The starting design is an 89-residue minibinder, with three helices and a short strand, set against a lipoprotein from Streptomycetaceae (possibly a single domain of it). All structures and binding effects here are computed, and none is measured.

Target: MPIRLAGAAGMSALMLLAVGCAGGDAGRQPAAAESVTPAKPLPMKPTPRRATWTGTDHTAHPLRLTPTRLARGSDSDLSHIRLDGDLKGMVPYYLTFSYTNTGKGTVKNLSPERNFSVNGTDGQAAQAVSLFRSNPLATGSGLPPECRESGKSELAAGATAAICQIFMLPKSQQPATVSYKDDGGDTLMWQVGGAKGGPGGVLDPDMPADGITTDSRDRPVSLRITPKGVRTGSLADLSRFDLDADQKKMTPYYVTMQYRNSGKYDVLPSMSDGVTLRTTGGRTVQKMTLIDIGGPGVAKCPAAVPDKMVKPNGVVTECSVHLLPKGDTPAAVVFTGDGHDSPSVTWRAQVDGGK

Starting design: MTENERKFQEFLDELISEFNKVMKEIKEELKDEVSKEIIEKFIEEQEKKFEFIIALLKKQFKRYPENPTKNLRPEESKEYLKEFLRALA

Binder helix 2 supplies much of the interface. Its Phe52 and Leu56 rest on target loops around Leu268, while Lys59, Gln60 and Arg63 face a polar patch containing target Asp273 and Asp338. Binder Leu15, Phe19 and Leu57 cover target Ile291 and Ile293, and helix 3 lies against the loop that follows them. Residue numbers above 89 always belong to the target. Each step is made on, and compared with, the working design, meaning the best so far.

## Step 1: Lys49

Lys49 to Gln is predicted to make the binder inferior to the starting design. In helix 2, the lysine lies against target Asp307, whereas glutamine only grazes Pro306 and Asp307, and the pose shifts. A positive charge probably suits this acidic neighbour better. Lys49 stays.

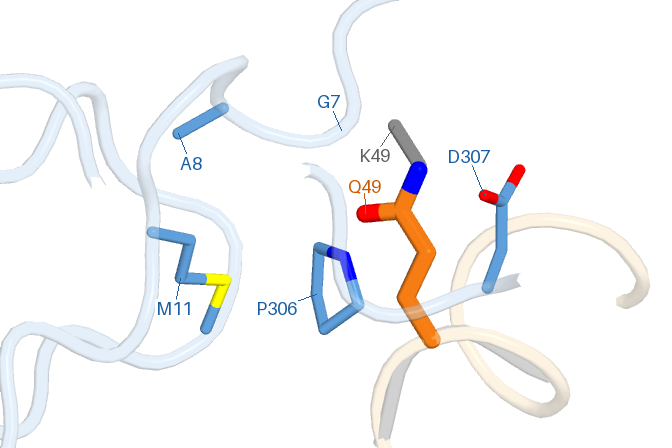
Lys49 to Gln, with the old side chain (gray) overlaid on the new pose, the new one in orange, and target residues including Pro306 and Asp307 in blue. Dashes in these pictures mark polar contacts in a single prediction; the text goes by what most predictions agree on, which may be fewer bonds.

## Step 2: Gln60 and Leu72

If you change Gln60 to Tyr and Leu72 to Tyr, predicted binding stays about the same. Tyr60 preserves the hydrogen bond from helix 2 to target Thr289 and also reaches Lys287. On the strand, Tyr72 meets target Ile291, where leucine only brushed Asp242. The rings seem to fit without a net benefit, and neither is kept.

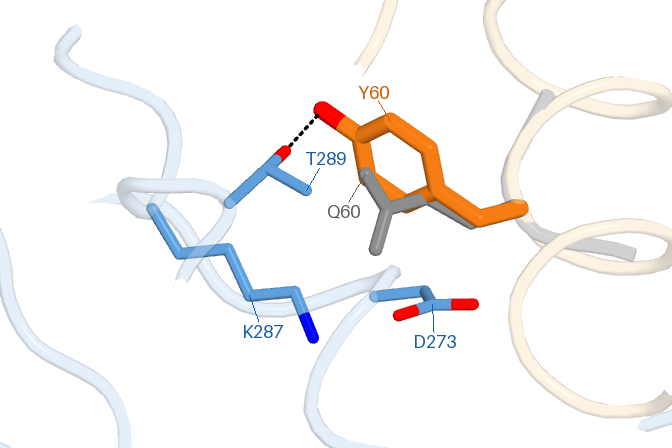
Gln60 to Tyr beside target Asp273, Lys287 and Thr289.

## Step 3: Glu75

Glu75 to Arg versus the working design: the predicted advantage goes to the variant. Glutamate has no lasting target contact, but arginine lies along target Arg240 and Phe241, and its backbone hydrogen-bonds to that of Ile291. The pose shifts, and binder Glu76 loses its salt bridge to Arg240. Since two arginines are now neighbours, packing and strand pairing are likelier explanations than charge attraction. Arg75 is carried forward.

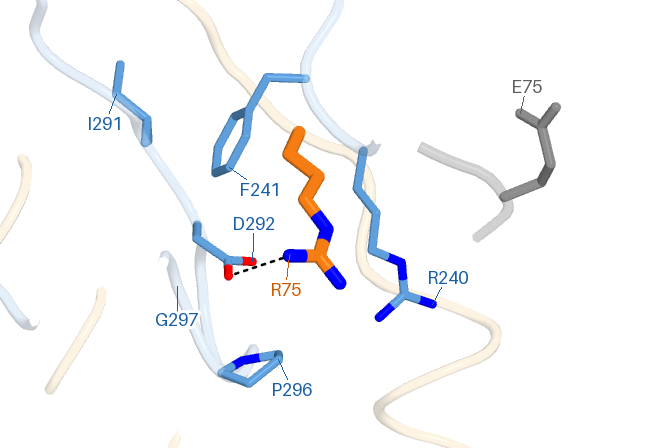
Glu75 to Arg, overlaid on the new pose, with target Arg240, Phe241, Ile291 and Asp292.

## Step 4: Gln60, Arg73 and Tyr80

Together, Gln60 to Glu, Arg73 to Lys and Tyr80 to Ser weaken predicted binding. Glu60 brings a negative charge close to target Asp273. Strand position 73 loses its salt bridge to target Asp244, its hydrogen bond to Gln247 and its backbone pairing with Thr289 and Ile291. In helix 3, serine gives up the tyrosine's contact with target Gly295 and Pro296. Any of these could contribute, and all three substitutions are dropped.

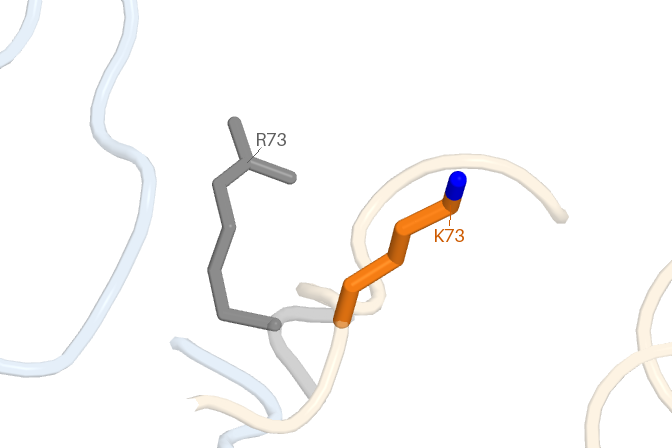
Arg73 to Lys, overlaid on the new pose, with no target residue near enough to draw.

## Step 5: Leu15

In this model, Leu15 to Met appears to leave the binder worse at binding the target. From helix 1, leucine touches both target Ile291 and Ile293, while methionine reaches only Ile293. The branched side chain may fit better here, although contacts also rearrange elsewhere. Leu15 stays.

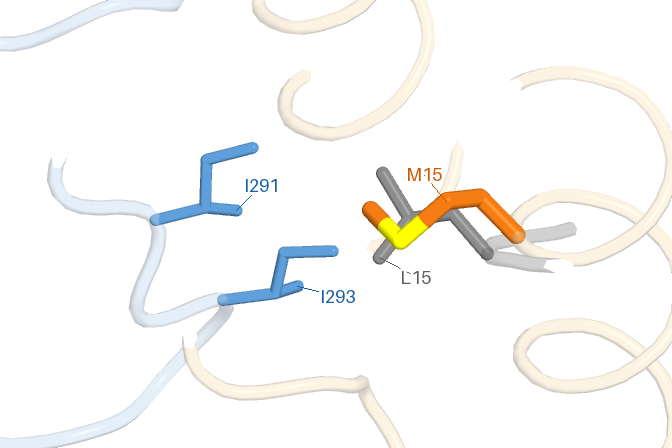
Leu15 to Met with target Ile291 and Ile293.

## Step 6: Arg75

The expected effect of Arg75 to Trp on affinity is detrimental. Tryptophan still touches target Arg240 but loses Phe241 and the backbone hydrogen bond to Ile291. Its rigid ring may be harder to seat between the two proteins than a flexible chain. The working design keeps Arg75.

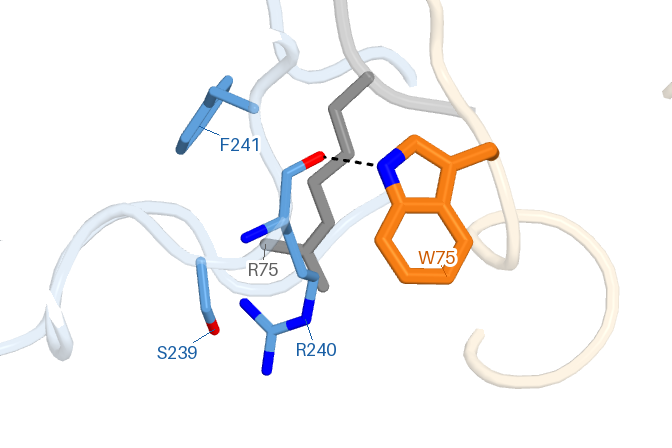
Arg75 to Trp, overlaid on the new pose, with target Ser239, Arg240 and Phe241.

## Step 7: Gln46, Arg63 and Arg73

Combining Gln46 to Thr, Arg63 to Asn and Arg73 to His is predicted to make the binder inferior to the working design. Position 46 in helix 2 is marginal to the interface either way. Asn63 still touches target Asp338 but cannot form the arginine's salt bridge, and His73 holds none of the old contacts steadily. The pose shifts. Losing both arginines' polar networks is a plausible cause, though their shares cannot be separated. Nothing is kept.

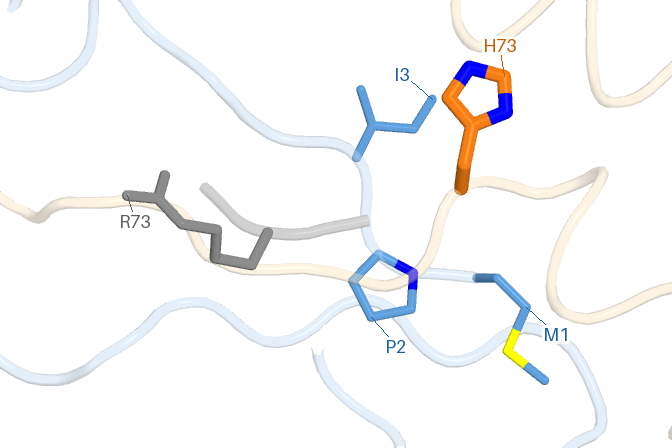
Arg73 to His, overlaid on the new pose, with target Met1, Pro2 and Ile3.

## Step 8: Lys62

If you change Lys62 to Glu, predicted binding goes down. This helix 2 lysine forms a salt bridge with target Asp218, and glutamate puts two negative charges together instead. Repulsion is the likely cost, and nearby binder Lys59 also loses its hydrogen bond to target Ser270. Lys62 stays.

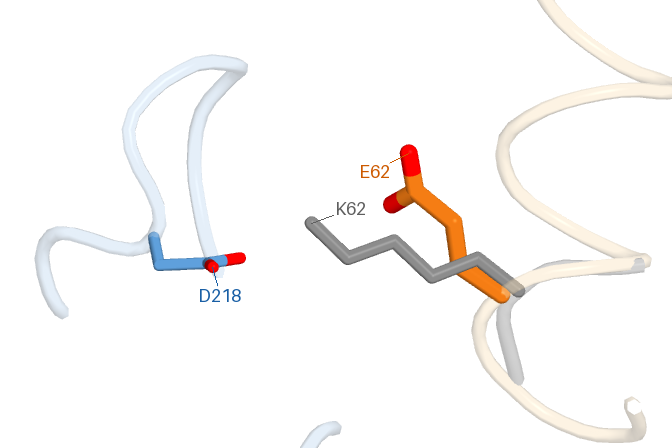
Lys62 to Glu beside target Asp218.

## Step 9: Phe52 and Leu56

Phe52 to Trp plus Leu56 to Ala versus the working design: a large predicted advantage to the working design. The original helix 2 pair covers target Leu268 through Ser270 and Pro306 through Met309. Tryptophan loses Pro269 and Lys308, while alanine scarcely reaches the target. The larger ring apparently fails to make up for the missing leucine, but neither substitution is tested alone. Both are dropped.

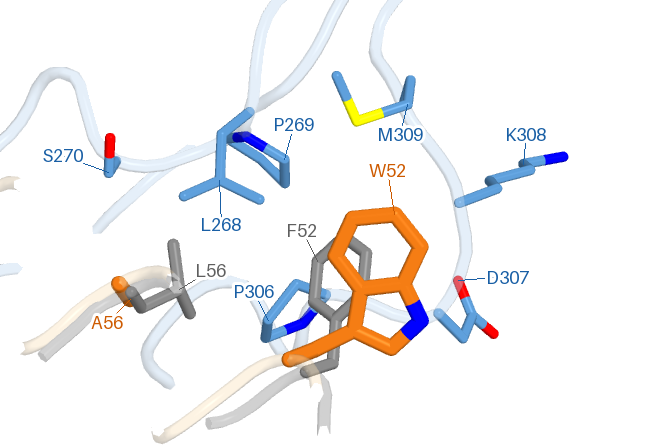
Phe52 to Trp and Leu56 to Ala with target Leu268 through Ser270 and Pro306 through Met309.

## Step 10: Ala55, Leu72 and Arg75

Ala55 to Ser, Leu72 to Ile and Arg75 to Leu jointly weaken modelled binding. Ser55 in helix 2 meets target Leu268 more fully, Ile72 adds Ile291, and Leu75 keeps the arginine's partners and backbone bond while adding Asp292. These local contacts do not explain the result. Elsewhere, binder Phe11 and Leu15 leave target Ile291, and binder Leu56 leaves Leu268, which may matter more. The working design is unchanged.

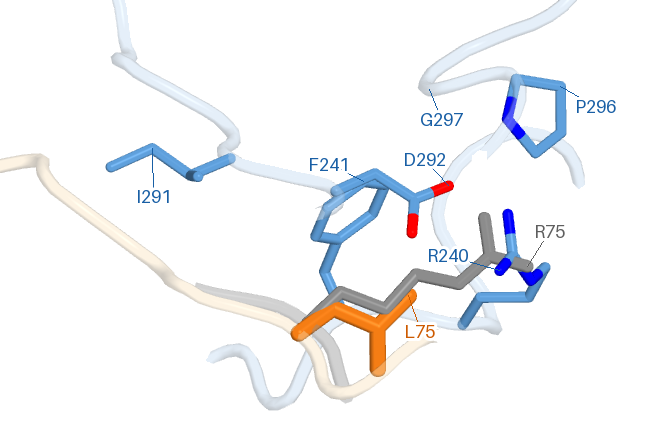
Arg75 to Leu with target Arg240, Phe241, Ile291 and Asp292.

## Step 11: Leu57, Arg75 and Tyr80

In this model, Leu57 to Trp, Arg75 to Tyr and Tyr80 to Leu appear to leave the binder far worse at binding. Trp57 in helix 2 stays on target Ile291, but Tyr75 finds no stable partner, and Leu80 only skims Arg240 and Pro296 in place of the tyrosine's loop packing. The pose shifts, perhaps because the added bulk unsettles the strand. No single substitution can be blamed, and none is kept.

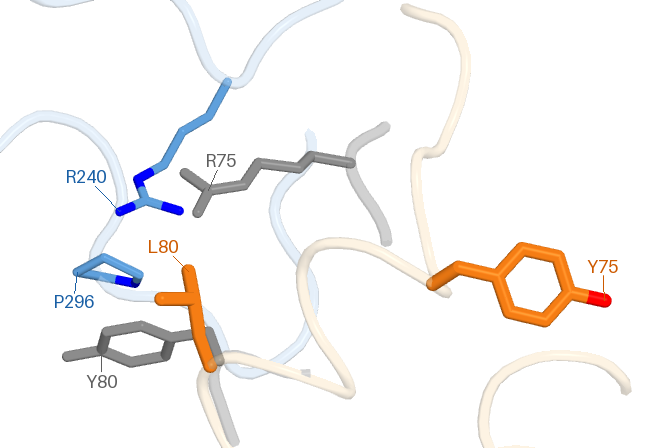
Arg75 to Tyr and Tyr80 to Leu, overlaid on the new pose, with target Arg240 and Pro296.

## Step 12: Asn71 and Phe84

The expected effect on affinity of Asn71 to Glu with Phe84 to Gln is beneficial. Loop position 71 trades a backbone hydrogen bond to target Thr289 for contact with Ile291. In helix 3, Gln84 just reaches target Gly294, where phenylalanine had no consistent contact. Binder Asn67 and Thr69 also pick up target Gln286. These modest changes do not clearly explain the gain or assign it to either substitution. Both are carried forward.

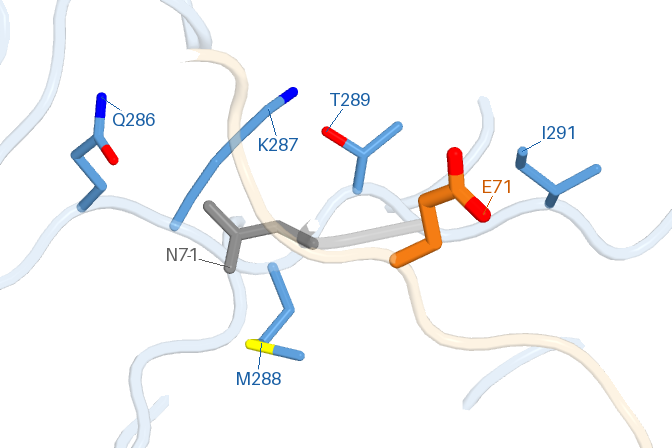
Asn71 to Glu with target Gln286 through Thr289 and Ile291.

## Step 13: Glu71, Pro74 and Glu76

Glu71 to Asn, Pro74 to Phe and Glu76 to Val are together predicted to make the binder superior to the working design. Asn71 regains its backbone bond to target Thr289. Position 74 moves from target Phe241 to Ile291, and Val76 rests on Ile293, where glutamate only grazed Arg240. The pose shifts, and binder Leu15 leaves Ile291. Phenylalanine and valine both suit strands and offer nonpolar surface to the two isoleucines, which may explain the gain, though the credit belongs to the set. All three are kept.

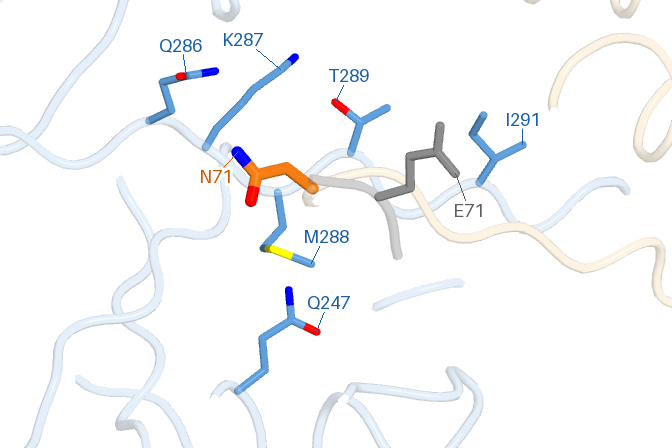
Glu71 to Asn with target residues including Met288, Thr289 and Ile291.

## Step 14: Arg73

If you change Arg73 to Lys alone, predicted binding roughly stays put. Lysine loses the salt bridge to target Asp244 and the hydrogen bond to Gln247, yet still lies against Phe241 and Leu290 and keeps the backbone pairing with Thr289 and Ile291. Those two side-chain bonds thus seem dispensable here, which cautions against blaming lysine alone in step 4. Arg73 stays.

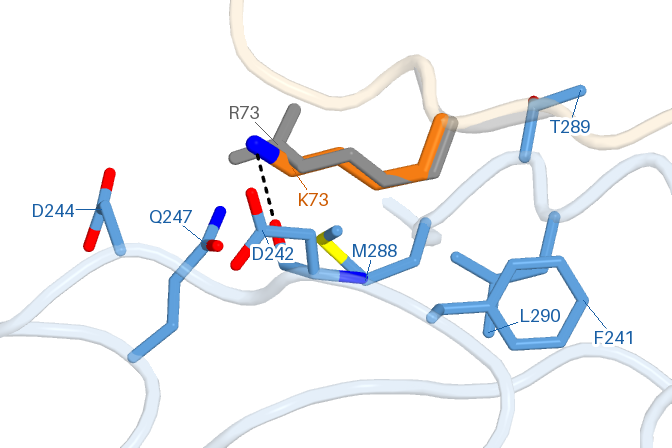
Arg73 to Lys with target residues including Phe241, Asp242, Asp244 and Gln247.

## Step 15: Tyr64

Tyr64 to Ser versus the working design: a near tie in predicted binding. This loop tyrosine hydrogen-bonds to the backbone of target Asp273 and leans on Gln286, while serine merely brushes Gln286. Binder Gln60 also loses its hydrogen bond to Asp273, so these contacts seem to add little on balance. Tyr64 stays.

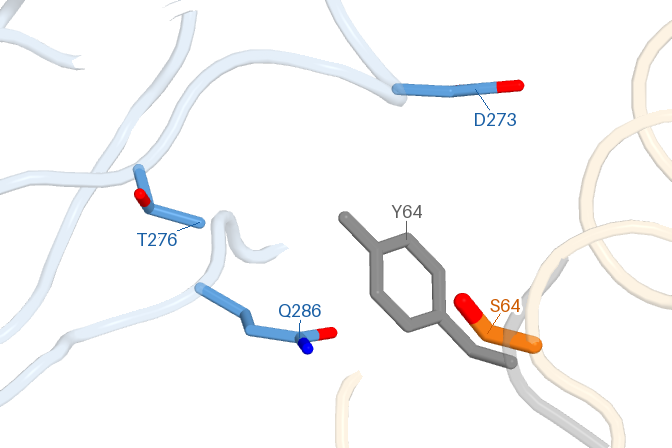
Tyr64 to Ser with target Asp273, Thr276 and Gln286.

## The resulting design

The best design overall comes from step 13 and is predicted to bind far better than the start, with a confidently modelled interface. It carries Pro74 to Phe, Glu75 to Arg, Glu76 to Val and Phe84 to Gln, with position 71 back at Asn.

Final design: MTENERKFQEFLDELISEFNKVMKEIKEELKDEVSKEIIEKFIEEQEKKFEFIIALLKKQFKRYPENPTKNLRFRVSKEYLKEQLRALA

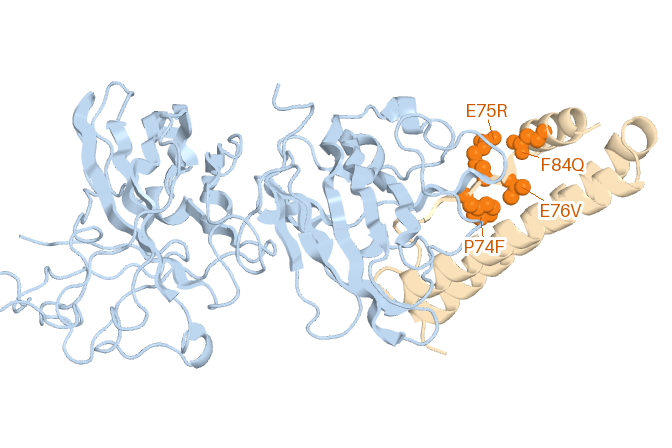
The final complex, with the target in pale blue, the binder in pale orange and side chains that differ from the start as orange spheres.

## What this target wants

The predictions favor a binder whose residues 71 to 77 pair, backbone to backbone, with target Thr289, Ile291 and Ile293. Nonpolar Phe74 and Val76 cover the two isoleucines, alongside Phe19, Phe50, Ile53 and Leu57. Arg and Lys serve about equally at 73, and Arg does best among the residues tried at 75.

On helix 2, they favor hydrophobic Phe52 and Leu56 over the loops around target Leu268, and positive side chains facing the target's aspartates: Lys49 at Asp307, Lys62 at Asp218, and Lys59 and Arg63 at Asp338. Binder Tyr80 covers target Gly295 and Pro296, while position 64 tolerates a small residue.

Single substitutions argue against Met15, Gln49, Glu62 and Trp75 in the binder. Combinations that shrink Leu56 or Tyr80, put an acid at 60, or remove the charges at 63 and 73 are also predicted to bind worse, though the individual costs remain uncertain.